Student: Which two chains are we looking at?

Tutor: The target is a YgiT-type zinc finger protein, and the binder is a 65-residue minibinder.
Target sequence: MQRKRKNMMDTCIWCKNSKLRDGETDIEVNIAGEVVIFPGIKCKICPECGEKYYDADSEQQKHIDEITHRLHTHYKSLHLRRKLSRSGDSLLLRIPRDVEREYGLNENIEVEISAYDKKKIIIEVV
Starting binder sequence, our first template: QRFYYYSGRFAKSLAAQVLKKLKRPGSVEVEIAGKTYRLEVTKEQLEFAREYPDLPMEFVSFLNQ

Student: Where does the binder sit?

Tutor: It covers a patch built from several parts of the target: the loops around M1–R5 and M9–W14, the strand residues V29 and N30, the stretch E51–D57, and one face of the helix from Q61 to K76. The patch mixes greasy side chains (M9, I13, W14), acidic ones (E51, D57, D65) and exposed backbone. In the template, the binder's first loop lies along E51–D57, its first helix and first strand reach W14, and its C-terminal part meets the target's helix. Every structure and every effect we discuss is computed; nothing here has been tested at the bench.

Student: Start with the variant R2A + E58R + N64G, one mutation in the first loop and two in the last helix.

Tutor: Predicted binding is much weaker, so the template stays. In the template, R2 forms a salt bridge with the target's D57, E58 sits on T68 with its negative charge near D65, and N64 only grazes A56. Alanine cannot replace R2's charge, which may contribute. The variant has no reliable modelled pose, though, so its new contacts can't be read and the blame can't be divided.

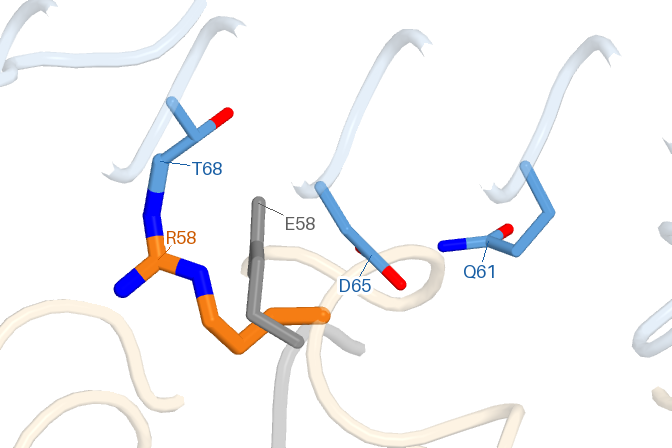
Close-up of E58R, with the old side chain gray, the new one orange and the target's Q61, D65 and T68 blue. These views use one predicted model apiece and draw its polar contacts as dashes; only those that persist from model to model count as bonds in the text.

Student: On the same template, what about Y5F + R9Q + Y52S?

Tutor: This one is also predicted to bind far more weakly, and the template is kept. Y5 packs against the target's M9, Y54 and D55; R9 lies on W14, and its backbone hydrogen-bonds to E51; Y52 covers H72 and K76. Serine is much smaller than tyrosine and would cover less there. Again the pose is unreliable, so that remains a guess about one mutation of three.

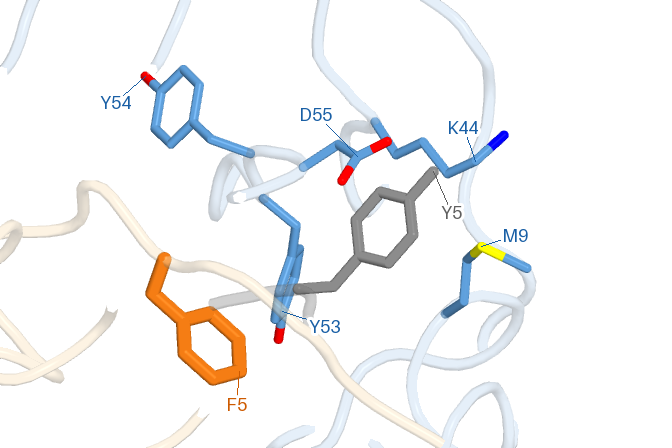
Close-up of Y5F, laid onto the earlier design's pose, with the target's M9, K44, Y53, Y54 and D55.

Student: Now a single mutation, R2P.

Tutor: The calculation disfavors it: the modelled interaction gets weaker, and R2 stays. Proline has no charge to offer the target's D57, so the salt bridge disappears and position 2 keeps no lasting contact. Small gains elsewhere, such as Y4 against K6 and Y52 against I31, evidently don't make up for it. Because R2P is alone, the loss can be assigned to this mutation.

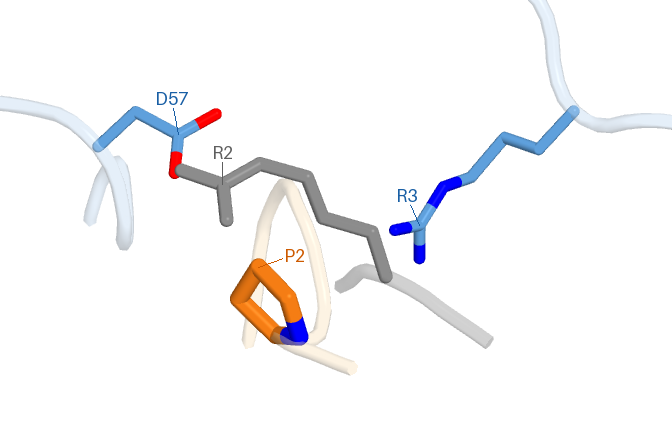
Close-up of R2P, with the target's R3 and D57.

Student: And Q1E, at the very start of the chain?

Tutor: It is expected to hurt, so Q1 remains in the template. Q1 makes no lasting contact, whereas E1 rests against the target's M1. The added contact comes with weaker predicted binding, and the contact list doesn't explain why.

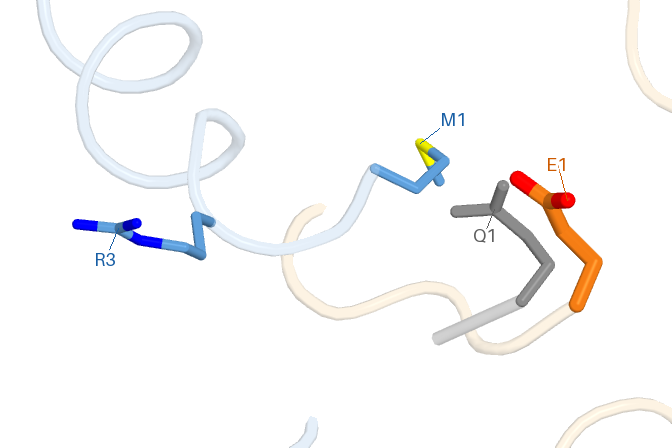
Close-up of Q1E, with the target's M1 and R3.

Student: Next, Y6L + F10N + E51T.

Tutor: A large loss is predicted, and the template is unchanged. Y6 pairs backbone to backbone with the target's Y54 and packs on A56. F10 brushes I13, W14 and E51, while the binder's own E51 lies near K76. Asparagine is a polar replacement beside greasy I13 and W14, which may be a poor match. With no dependable pose, the three effects can't be separated.

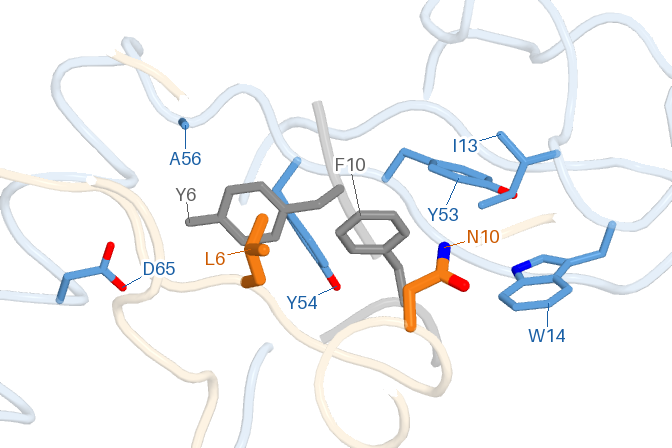
Close-up of Y6L and F10N, laid onto the earlier design's pose, with the target's I13, W14, Y53, Y54, A56 and D65.

Student: What does G8E do, at the start of the first helix?

Tutor: Predicted binding is stronger, so G8E is carried forward into a new template. The change in contacts is modest: both G8 and E8 only skim the target's E51 and K52, while neighboring R9 now packs on E51 as well as W14. As a single mutation, G8E earns the credit, but these contacts don't really account for it.

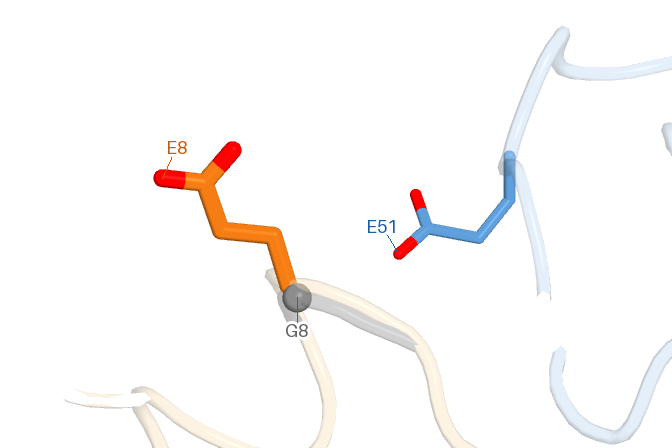
Close-up of G8E, with the target's E51.

Student: On that template, try F3L + Y5W + S61D.

Tutor: The modelled interaction gets much weaker, and the template holds. L3 grazes the target's A56 just as F3 did. W5 keeps Y5's partners, M9, K44, Y54 and D55, and adds M8 and Y53. At position 61, serine's hydrogen bond to D65 gives way to an aspartate pressed against that same acid. Like charges repel, so S61D is a reasonable suspect, though not a proven one in a trio.

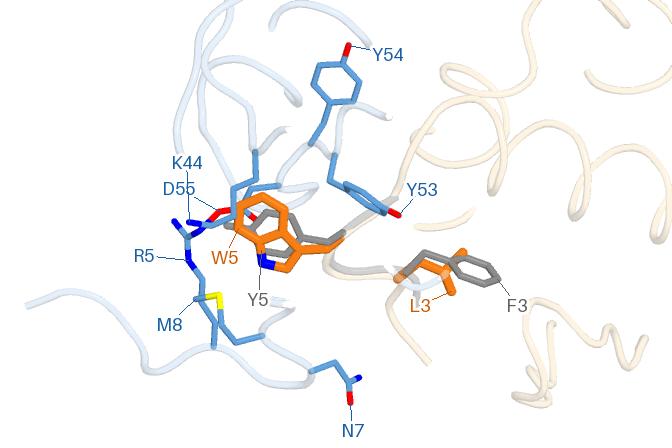
Close-up of Y5W and F3L, with the target's R5, N7, M8, K44, Y53, Y54 and D55.

Student: Then Y5G by itself?

Tutor: Y5G is predicted to bind more weakly, so Y5 is retained. Glycine has no side chain to cover the surface: the packing on the target's K44 and D55 goes, and only a light touch on M9 and Y54 is left. Here the cost belongs to position 5 alone.

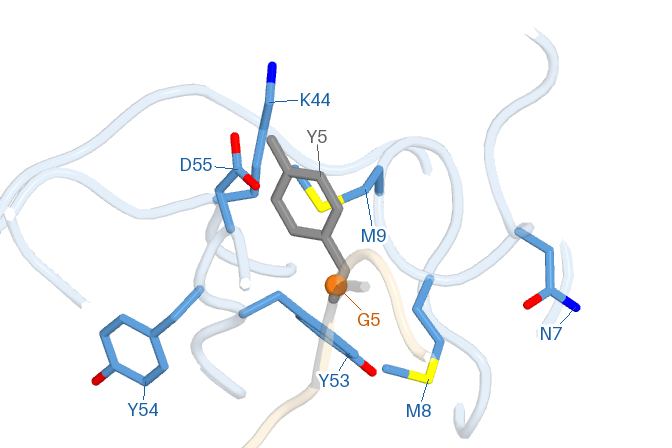
Close-up of Y5G, with the target's N7, M8, M9, K44, Y53, Y54 and D55.

Student: How about Y6F + I32Q + F48I?

Tutor: Predicted binding is weaker, and none of the three is kept. F6 preserves the backbone pairing with the target's Y54 and touches more of Y54 and Q61. I48 gains packing on H72, where F48 had no lasting contact. Q32, however, moves off W14 onto I13. A polar side chain suits that greasy area less well than isoleucine, which may matter, but the variant doesn't isolate it.

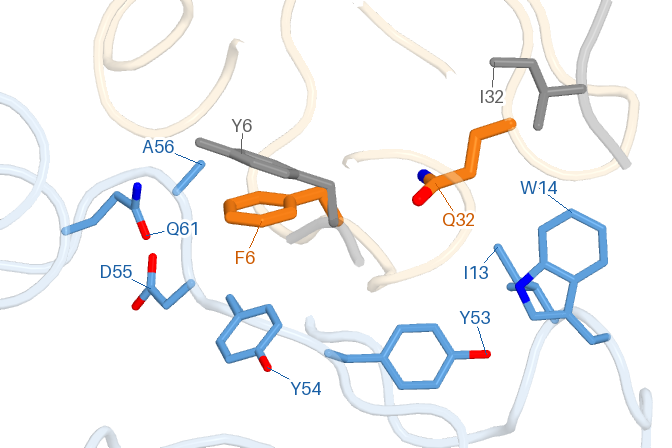
Close-up of Y6F and I32Q, with the target's I13, W14, Y53, Y54, D55, A56 and Q61.

Student: And R38N + A49L + L55G?

Tutor: Predicted binding is essentially unchanged, so the template stays. Positions 38 and 49 have no lasting target contact before or after. L55 gives up its packing on the target's H72, since glycine has nothing to pack with, and the binder's E51 loses its salt bridge with K76. Meanwhile Y5 gains contacts with N7 and M8 and a hydrogen bond to D55. These gains and losses may roughly cancel.

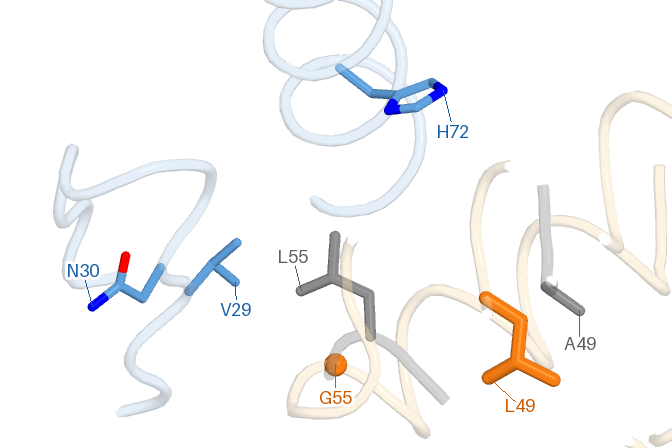
Close-up of L55G and A49L, with the target's V29, N30 and H72.

Student: What of Y6F + R9M + Y52G?

Tutor: The calculation sees no real difference, and the template is kept. F6 again holds the backbone pairing with the target's Y54. M9 retains everything R9 had: packing on W14 and E51, plus the backbone hydrogen bond to E51. Y52G does lose its contacts with H72. Methionine's greasy chain can plausibly stand in for arginine's against W14.

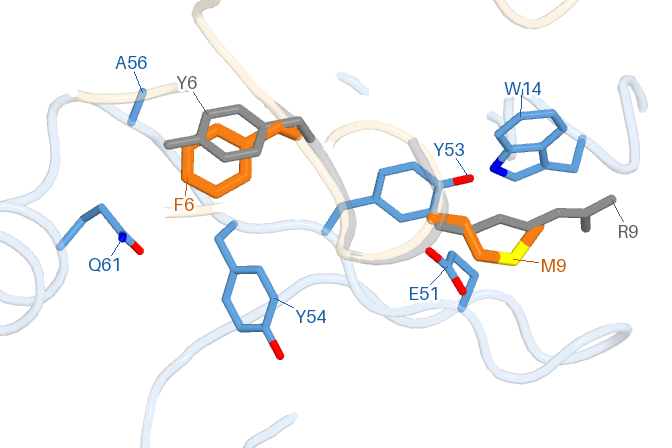
Close-up of Y6F and R9M, with the target's W14, E51, Y53, Y54, A56 and Q61.

Student: Next, Y4H + M57K + S61R.

Tutor: No meaningful change is predicted, so the template remains. H4 keeps its backbone pairing with the target's A56 and trades packing on N7 for a hydrogen bond to D57. K57 still lies on Y54. R61 replaces serine's hydrogen bond to D65 with a salt bridge, a sensible match of opposite charges. The binder's E51 loses its own salt bridge with K76, which may offset that.

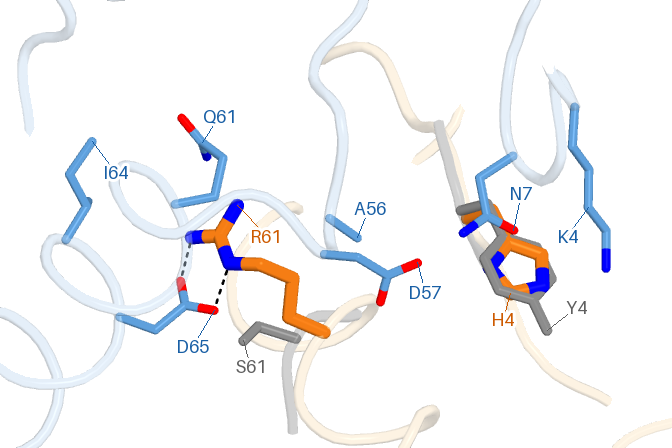
Close-up of Y4H and S61R, with the target's K4, N7, A56, D57, Q61, I64 and D65.

Student: And S13A + K35E + L55N?

Tutor: The trio is favored: predicted binding is stronger, and all three mutations enter the template. Positions 13 and 35 show no lasting target contact either way. L55's packing on the target's H72 is exchanged for a hydrogen bond from N55's side chain to the backbone of N30. Elsewhere, Y52 reaches I31 and E58 reaches V29. A polar side chain suits exposed backbone, so N55 may help, but the gain belongs to the group.

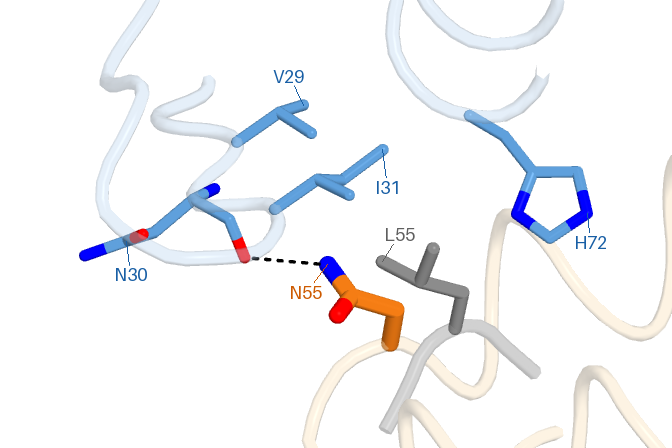
Close-up of L55N, with the target's V29, N30, I31 and H72.

Student: On this newer template, Y5W + A49L + Y52N?

Tutor: This variant is predicted to bind more tightly, and it becomes the template. W5 leaves the target's N7, Y54 and D55, and instead packs on Q2, M9, I13 and Y53, with a backbone hydrogen bond to Q2. Y4 also gains Q2 and R5. L49 touches nothing, and N52 keeps H72 but drops I31. Tryptophan's broad aromatic surface plausibly suits this greasy pocket. Y5W also appeared in a much weaker trio, so its value seems to depend on its companions.

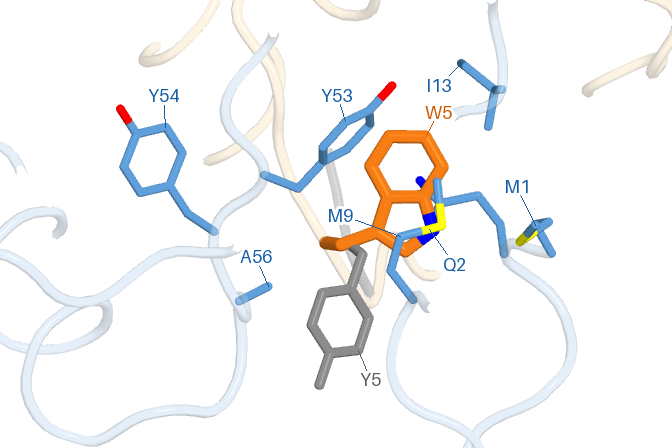
Close-up of Y5W, with the target's M1, Q2, M9, I13, Y53, Y54 and A56.

Student: Now F3Q + A33M + R50V.

Tutor: Predicted binding is much weaker, and the template stands. F3 packs on the target's Q2, while Q3 merely brushes D57. M33 keeps A33's contacts with I13 and W14, and position 50 is idle in both. The whole binder shifts: R2 loses D57, Y4 loses Q2, and W5 swings back toward K44, Y54 and D55. Losing F3's aromatic bulk may loosen this corner, though the trio doesn't prove it.

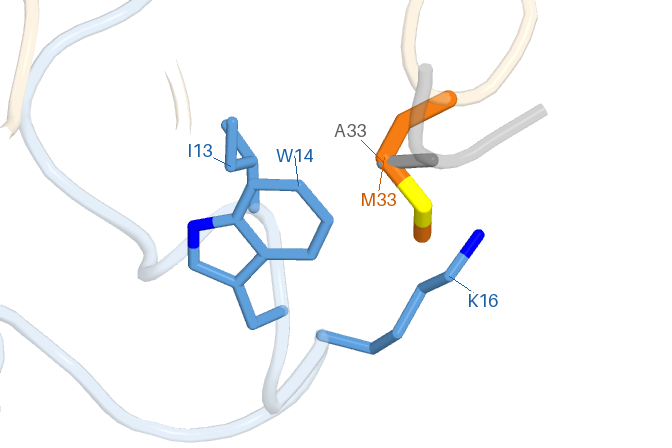
Close-up of A33M, with the target's I13, W14 and K16.

Student: And F3S + W5I + R9M?

Tutor: It is expected to hurt badly, and the template is retained. S3 swaps packing on the target's Q2 for a hydrogen bond to D55. I5 still meets M9 and Y53 but gives up Q2 and I13. M9 holds W14 and E51. The pose shifts again, costing R2 its salt bridge with D57 and Y4 its contacts with Q2. Two aromatic side chains are lost together, a likely but unseparated cause.

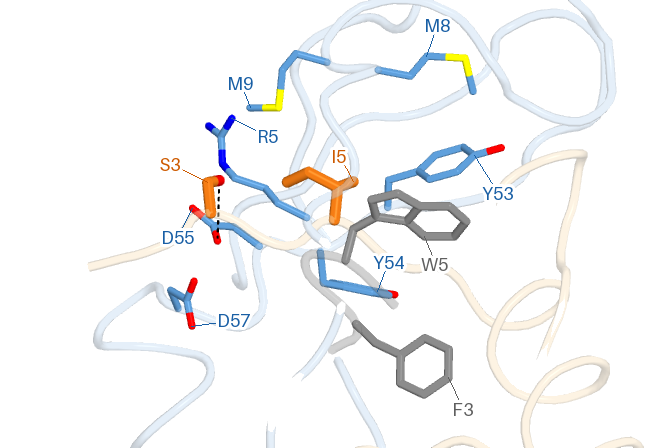
Close-up of W5I and F3S, with the target's R5, M8, M9, Y53, Y54, D55 and D57.

Student: So which design ends up as the best?

Tutor: The template carrying G8E, S13A, K35E, A49L, L55N, Y5W and Y52N. Its predicted binding is far stronger than the starting design's, and its modelled interface is confident.
Final binder sequence: QRFYWYSERFAKALAAQVLKKLKRPGSVEVEIAGETYRLEVTKEQLEFLRENPDNPMEFVSFLNQ

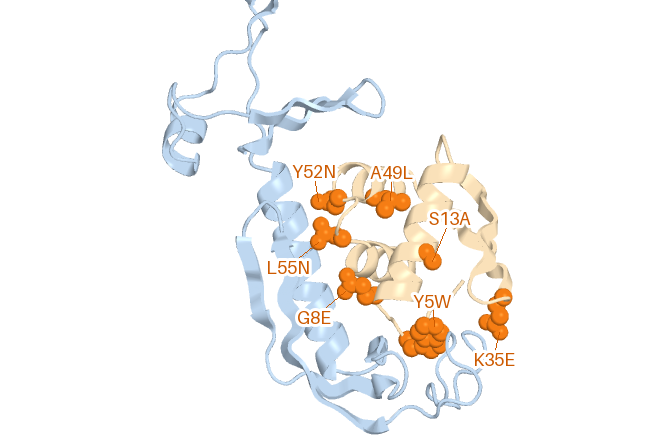
The whole final complex, target pale blue and binder pale orange, with the side chains that differ from the start shown as orange spheres.

Student: What does this target want from a binder?

Tutor: The predictions favor a first loop that carries much of the interface. Position 2 wants a positive charge for the target's D57; R2P alone is costly. Position 5 wants a large side chain: glycine alone weakens predicted binding, and tryptophan sits in the best design, though it failed in other company. F3 looks worth keeping, since leucine, glutamine and serine there all came in much weaker trios, but none was tested alone. At position 6, phenylalanine keeps the backbone pairing with Y54.

Student: And beyond that loop?

Tutor: Glutamate at position 8 is favored on its own. Position 9 should cover W14; arginine does, and methionine can. Keep positions 32 and 33 greasy, facing I13 and W14. Near the target's helix, position 55 can use a polar side chain to reach N30's backbone, and position 52 needn't be aromatic. Position 61 should offer D65 a hydrogen bond or a positive charge.

Student: What should I avoid?

Tutor: Glutamate at position 1, proline at 2 and glycine at 5 each weaken predicted binding alone. More tentatively, avoid an acid at 61 beside D65 and a polar side chain at 32. And don't judge by contact lists alone: Q1E gained a contact and still lost ground.